User: This minibinder covers a largely hydrophobic surface of helices and strands on the GAF domain of an Escherichia coli phosphoenolpyruvate-dependent phosphotransferase system protein.

Target: MLTRLREIVEKVASAPRLNEALNILVTDICLAMDTEVCSVYLADHDRRCYYLMATRGLKKPRGRTVTLAFDEGIVGLVGRLAEPINLADAQKHPSFKYIPSVKEERFRAFLGVPIIQRRQLLGVLVV

Starting binder: NNDDAMSAAAAAEEMERKTGLGRGGATILAFARLLLRVTIVRFRIRDSEEEDEEEEEELEELEESLEQFLEEVEEAERQ

Predicted structure:
């Protein structure tokens, strides 16, 4: 496990573009944590939304941008609270937002953590 | 988040406390969060046409924190 962390760092650093780096990251983190899903949402503060930048386990339509408003879903709640949220059954949560294009209803657990740098919210990591 | 470089143990403990994960999963999640910060800032600088000393210093601090995280995890594994 631990020697894999340096390998992950090297692979991500070698990526030519951000989206490729993030896809490597979600793939390897998903495998390391033995989870079915790992996703990265990045915040766009001008448009006040998140973009789903990389995912493993969710069905993402090719050529389509998946977005969530800052006030949408549990992802939005993670960003507004700036704290991790871990739910055993996300579908029962009042802030739950169904996203048909990614077949999210198959995954009952939700663990989201905010990605914050110098007091700026960069995004949300979901596992 | 305080922006300070946290030890790997401190970061994992915080994540464990806030998520309820076991130490192994909390360590991986703390690592992933730190690597995301490094990666996002790195590409922000690469995509910028202008030199920004503050951002370059920010990346340098993040990369140092990542290396320290890895060294601490590797040291703990040896013990």

How do they fit together?

Reply: The binder's second helix lies along that surface, flanked by its first and third. All structures and binding changes here are computed, not measured. Edits name binder residues, and the partners they touch are the target's. Each mutant is made from, and compared with, the best design so far.

User: What do p.Ile40Leu and p.Glu58Ile do?

Reply: Ile40, in helix 2, touches Leu42 and Leu122; Glu58, in helix 3, meets Gln117 and Arg118. The mutant is a slightly better predicted binder and is carried forward. Leu40 also reaches Leu18, perhaps filling the hydrophobic site better, while Ile58 retains only Arg118.

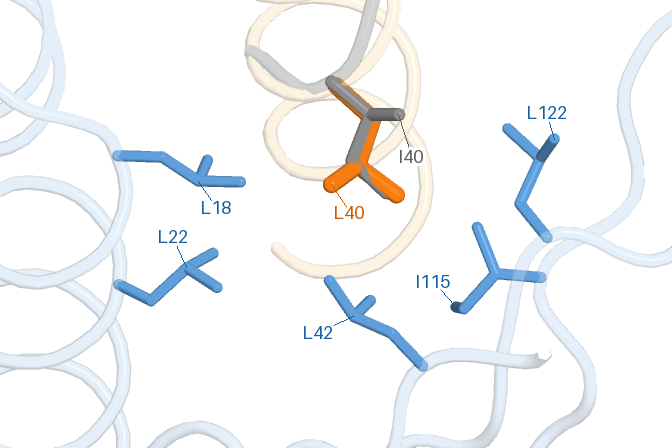
Position 40 before (gray) and after (orange) p.Ile40Leu, with target residues including Leu18, Leu42 and Leu122 in blue. Here and below, any dashes link polar atoms that lie close in one sampled model; the text follows the consensus of the predictions, so the two can differ.

User: And p.Arg33Gln, p.Leu36Ala and p.Arg37Lys?

Reply: In helix 2, Arg33 touches Val113 and Ile115, Leu36 meets Leu25, Val40, Ile115 and Leu125, and Arg37 hydrogen-bonds to Ile116's backbone. Predicted binding is about unchanged, so nothing is kept. Ala36 retains only Ile115, but Gln33's bond to Pro114's backbone and Lys37's added packing may compensate.

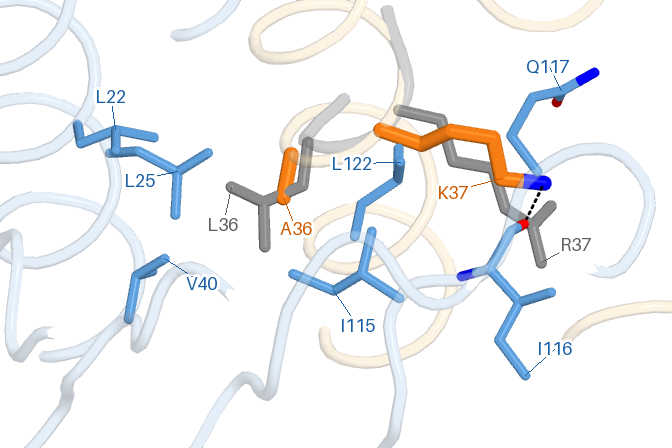
The p.Leu36Ala and p.Arg37Lys edits near target Leu25, Ile115 and Ile116.

User: What about p.Ile58Thr and p.Ser65Ala?

Reply: Ile58 rests against Arg118; Ser65 has no steady partner. This is a comparable predicted binder and is set aside. Thr58 hydrogen-bonds to Arg118, apparently an even trade.

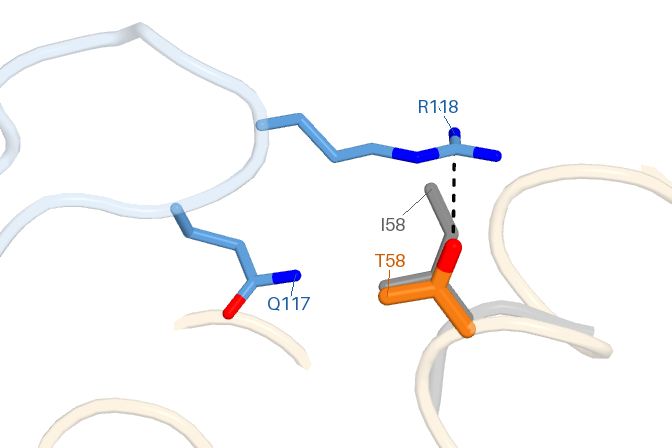
The p.Ile58Thr edit beside target Gln117 and Arg118.

User: How do p.Asp4Leu, p.Lys18Ala and p.Gly24Glu fare?

Reply: Only Lys18, in helix 1, has steady partners: Pro84 and a salt bridge to Glu83. Predicted binding stays level, and the edits are dropped. The bridge goes, while Glu24 reaches Met1 and Leu2, possibly offsetting it.

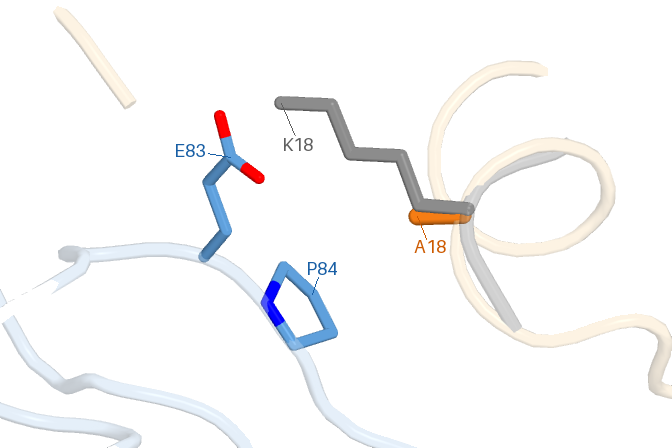
The p.Lys18Ala edit beside target Glu83 and Pro84.

User: And p.Ser48Ala, p.Ile58Thr and p.Gln68Arg?

Reply: Ile58 touches Arg118; the others lack lasting contacts. A slightly better predicted binder results, and all three edits stay. Thr58 touches Gln117 and hydrogen-bonds to Arg118. That edit brought no gain alongside p.Ser65Ala, so the contacts don't clearly explain this one.

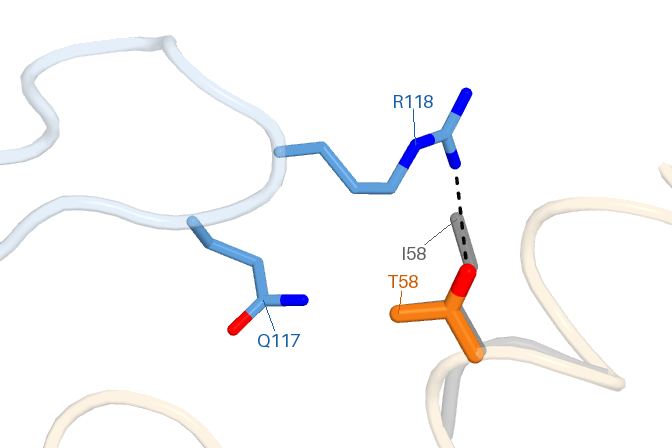
Target Gln117 and Arg118 around p.Ile58Thr.

User: What comes of p.Gly24Glu, p.Arg37Lys and p.Val41Tyr?

Reply: Along helix 2, Gly24 grazes Met1, Arg37 bonds to Ile116's backbone, and Val41 brushes Gln117. This slightly better predicted binder becomes the best design so far. Glu24 meets Leu2, Lys37 keeps the backbone bond and adds Ile115 and a hydrogen bond to Gln117, and Tyr41 leans on Gln117. Any of these may help.

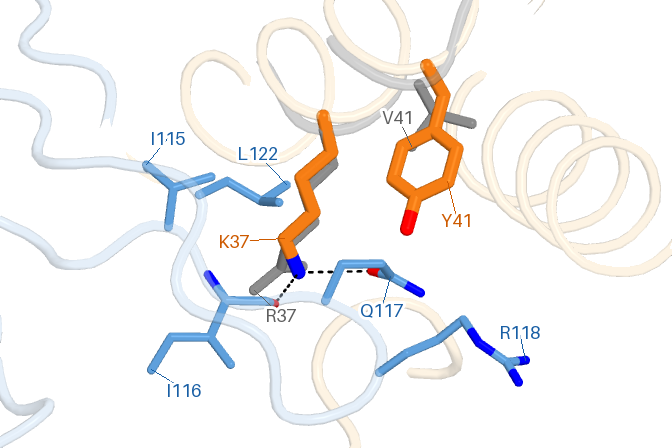
The p.Arg37Lys and p.Val41Tyr edits near target Ile115, Ile116 and Gln117.

User: What about p.Leu36Tyr, p.Leu70Asp and p.Glu77Tyr?

Reply: Leu36 sits among Leu25, Val40 and Ile115. In helix 3, Leu70 touches Leu5 and Arg6, and Glu77 touches Leu2 and Thr3. The mutant is a far poorer predicted binder. Tyr36 adds Leu22 and a backbone hydrogen bond, Asp70 bridges to Arg6 but loses Leu5, and Tyr77 shifts to Met1. Crowding, or a charge on hydrophobic surface, may outweigh the new bonds.

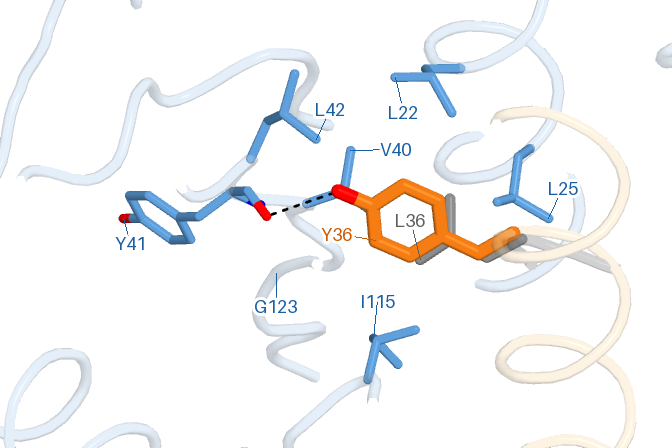
The p.Leu36Tyr edit among target Leu22, Leu25, Val40 and Tyr41.

User: And p.Lys18Ala, p.Glu24Gly and p.Arg68Glu?

Reply: Lys18 pairs with Glu83, Glu24 touches Leu2, and Arg68 has no steady partner. Together the edits give a poorer predicted binder. Both interactions vanish, which fits the idea that binder Glu24 offsets the missing bridge in the earlier mutant.

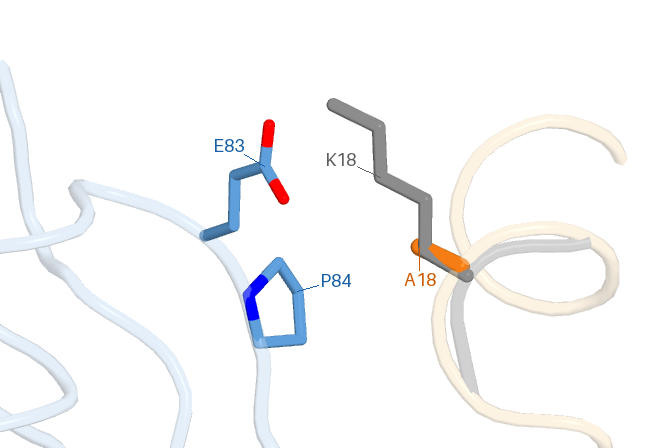
Target Glu83 and Pro84 beside p.Lys18Ala.

User: How about p.Glu24Gly with p.Thr58Glu?

Reply: Glu24 meets Leu2, and Thr58 meets Gln117 and Arg118. It is a poorer predicted binder. Glu58 keeps both partners and hydrogen-bonds to Gln117, but Gly24 loses contact. Glycine, which also favors helices less, is a plausible cause, though it isn't isolated.

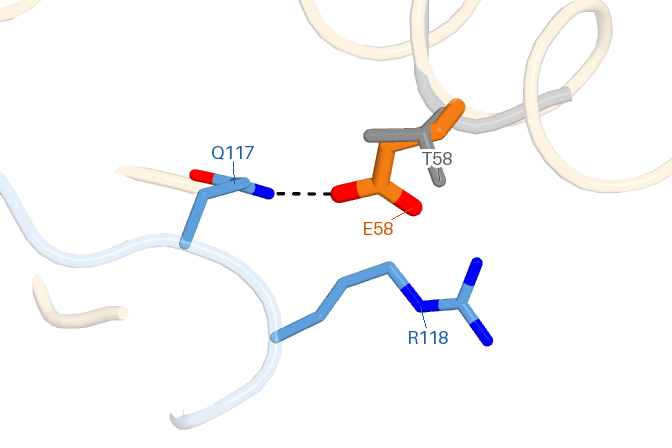
The p.Thr58Glu edit beside target Gln117 and Arg118.

User: What do p.Asp3Ile, p.Gly25His and p.Ile28Tyr do?

Reply: Asp3 lacks a steady partner, Gly25 skims Met33, and Ile28 touches Leu2, Ala32 and Met33. Predicted binding hardly moves, so none is kept. His25 bonds to Met33's backbone, and Tyr28 trades Leu2 for Met1, Arg4 and Leu5. This edge seems to tolerate bulk without rewarding it.

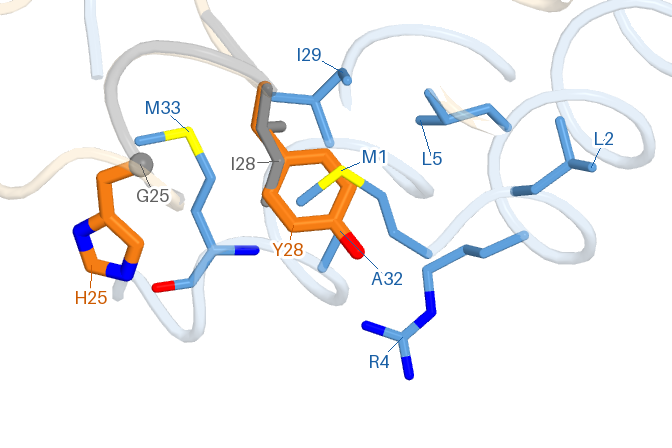
The p.Ile28Tyr and p.Gly25His edits near target Met1, Leu5 and Met33.

User: And p.Gly25Leu with p.Ala32Val?

Reply: Gly25 just reaches Met33, and Ala32, midway along helix 2, faces Ile29. The pair makes a poorer predicted binder. Leu25 touches Met33 and Val32 adds Leu125, but binder Leu29 and Phe31 lose contacts, suggesting that the extra bulk displaces neighbors.

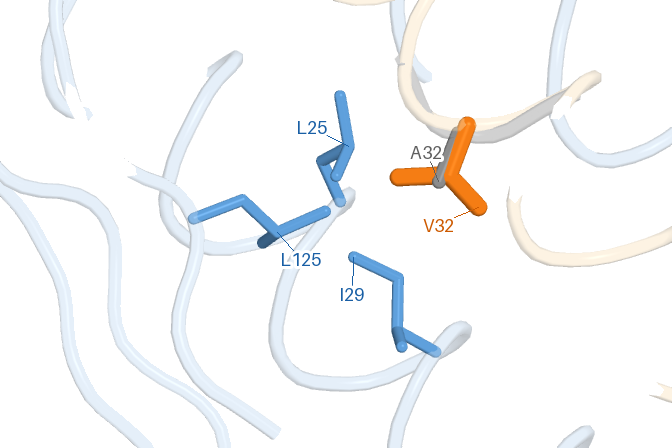
The p.Ala32Val edit among target Leu25, Ile29 and Leu125.

User: What about p.Glu16Ser and p.Glu51Pro?

Reply: Neither Glu16, in helix 1, nor Glu51, in a loop, steadily touches the target. The mutant is a better predicted binder, and both edits are kept. Neither new residue gains a partner, so contacts don't explain it; proline might stiffen the loop.

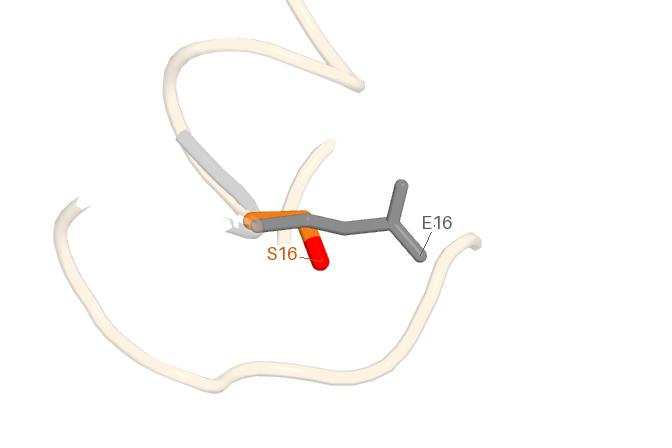
The p.Glu16Ser edit, with no target residue close enough to draw.

User: How do p.Arg33Gln and p.Leu36Ala fare now?

Reply: Arg33 touches Ile115, and Leu36 touches Leu25, Val40 and Ile115. Here the result is a poorer predicted binder. Gln33 again bonds to Pro114's backbone, while Ala36 scarcely reaches the target, probably leaving a gap. In the earlier mutant, the accompanying p.Arg37Lys may mask that cost.

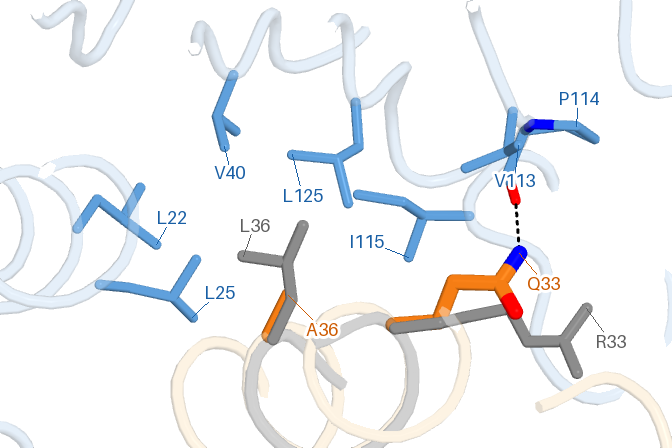
The p.Arg33Gln and p.Leu36Ala edits near target Leu25, Pro114 and Ile115.

User: And p.Leu21Asp with p.Phe31Thr?

Reply: Leu21, in a loop, touches Leu111; Phe31, in helix 2, nestles among Leu5, Ile8, Val9 and Ile29. This mutant is a poorer predicted binder. Asp21 loses contact and Thr31 retains only Leu5, so reduced hydrophobic burial is the likely reason.

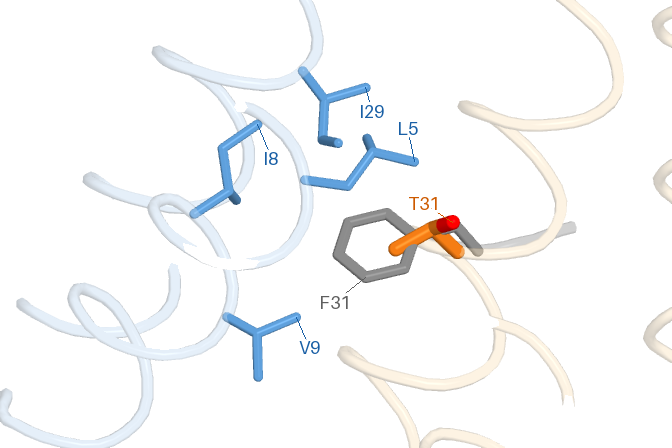
The p.Phe31Thr edit among target Leu5, Ile8, Val9 and Ile29.

User: What comes of p.Asn2Glu, p.Met15Phe and p.Leu62His?

Reply: Asn2 has no steady partner, Met15 in helix 1 touches Val113, and Leu62 in helix 3 touches Gln117. A far poorer predicted binder emerges. Glu2 bridges to Arg119, Phe15 adds Pro84, and His62 hydrogen-bonds to Gln117. However, binder Leu29 loses target Met33, Leu111 and Val127, perhaps displaced by the new phenylalanine.

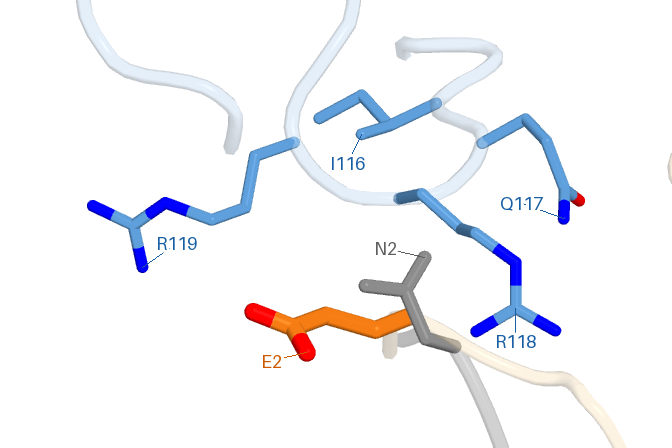
The p.Asn2Glu edit near target Gln117, Arg118 and Arg119.

User: How about p.Leu35Phe, p.Lys37Trp and p.Phe43Ile?

Reply: In helix 2, Leu35 touches Val9, Val12 and Leu25, Lys37 bonds to Ile116 and Gln117, and Phe43 covers Pro16, Arg17, Leu18 and Ala21. These edits yield a far poorer predicted binder. Phe35 swaps Leu25 for Ile8, Trp37 loses the hydrogen bonds, and Ile43 keeps only Leu18. Each loss could contribute.

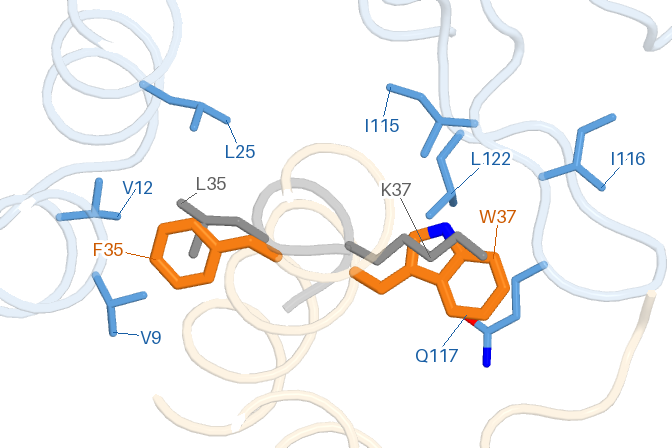
The p.Leu35Phe and p.Lys37Trp edits near target Val12, Leu25 and Gln117.

User: And p.Leu29Ile, p.Phe31Trp and p.Phe43Met?

Reply: Leu29 spans Met33, Leu111, Val113, Leu125 and Val127, and both phenylalanines occupy the patches just described. It comes out a poorer predicted binder. Ile29 retains only Met33 and Val113, Trp31 loses target Ile29, and Met43 loses Pro16 and Ala21. Shape seems to matter beyond hydrophobicity.

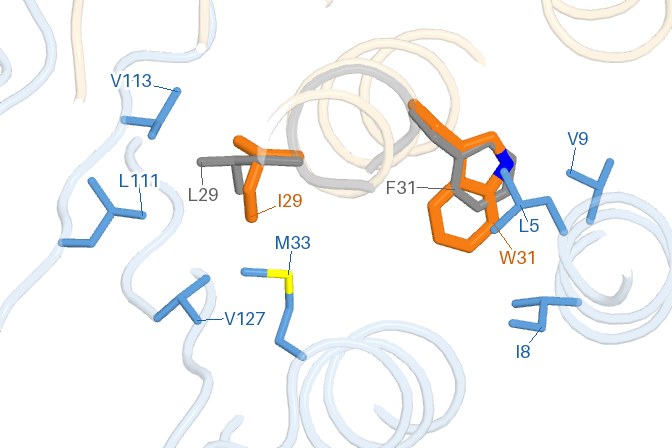
The p.Leu29Ile and p.Phe31Trp edits near target Leu5, Met33 and Val113.

User: What about p.Glu24Trp, p.Leu35Met and p.Thr58Gln?

Reply: Glu24 touches Leu2, Leu35 meets Val9, Val12 and Leu25, and Thr58 hydrogen-bonds to Arg118. The outcome is a poorer predicted binder. Trp24 moves to Met1, Ala32 and Met33, Met35 keeps its partners, and Gln58 bonds to Gln117 instead. Binder Thr27 and Ile28 also release target Leu2, which may contribute.

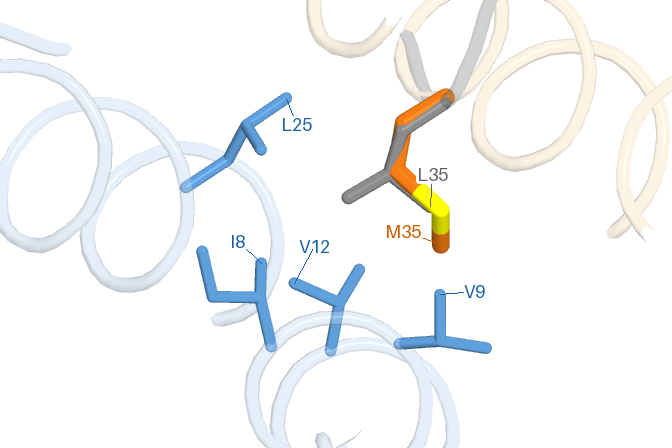
The p.Leu35Met edit among target Ile8, Val9, Val12 and Leu25.

User: Which design is best overall?

Reply: The one carrying p.Glu16Ser, p.Gly24Glu, p.Arg37Lys, p.Ile40Leu, p.Val41Tyr, p.Ser48Ala, p.Glu51Pro, p.Glu58Thr and p.Gln68Arg. It is a far better predicted binder than the start, with a confidently modelled interface.

Final binder: NNDDAMSAAAAAEEMSRKTGLGREGATILAFARLLLKVTLYRFRIRDAEEPDEEEEETLEELEESLERFLEEVEEAERQ

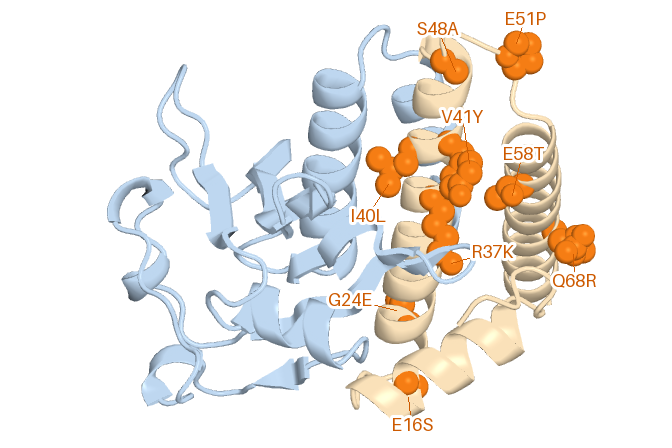
The final complex, with the target pale blue, the binder pale orange and side chains that differ from the start as orange spheres.

User: What does this target want from a binder?

Reply: The predictions favor a closely fitted hydrophobic helix: leucines at binder positions 29, 35, 36 and 40, phenylalanines at 31 and 43, and a small alanine at 32, flanked by Leu21 and Leu70. Around the rim, they favor binder Lys18 by target Glu83, Glu24 against target Leu2, and Lys37 and Thr58 hydrogen-bonding along target Ile116 to Arg118.

Because the edits come in groups, individual preferences remain inferences. Still, the predictions argue against shrinking, enlarging or charging the central hydrophobic side chains, against glycine at 24, and against gaining polar bonds at the expense of hydrophobic packing.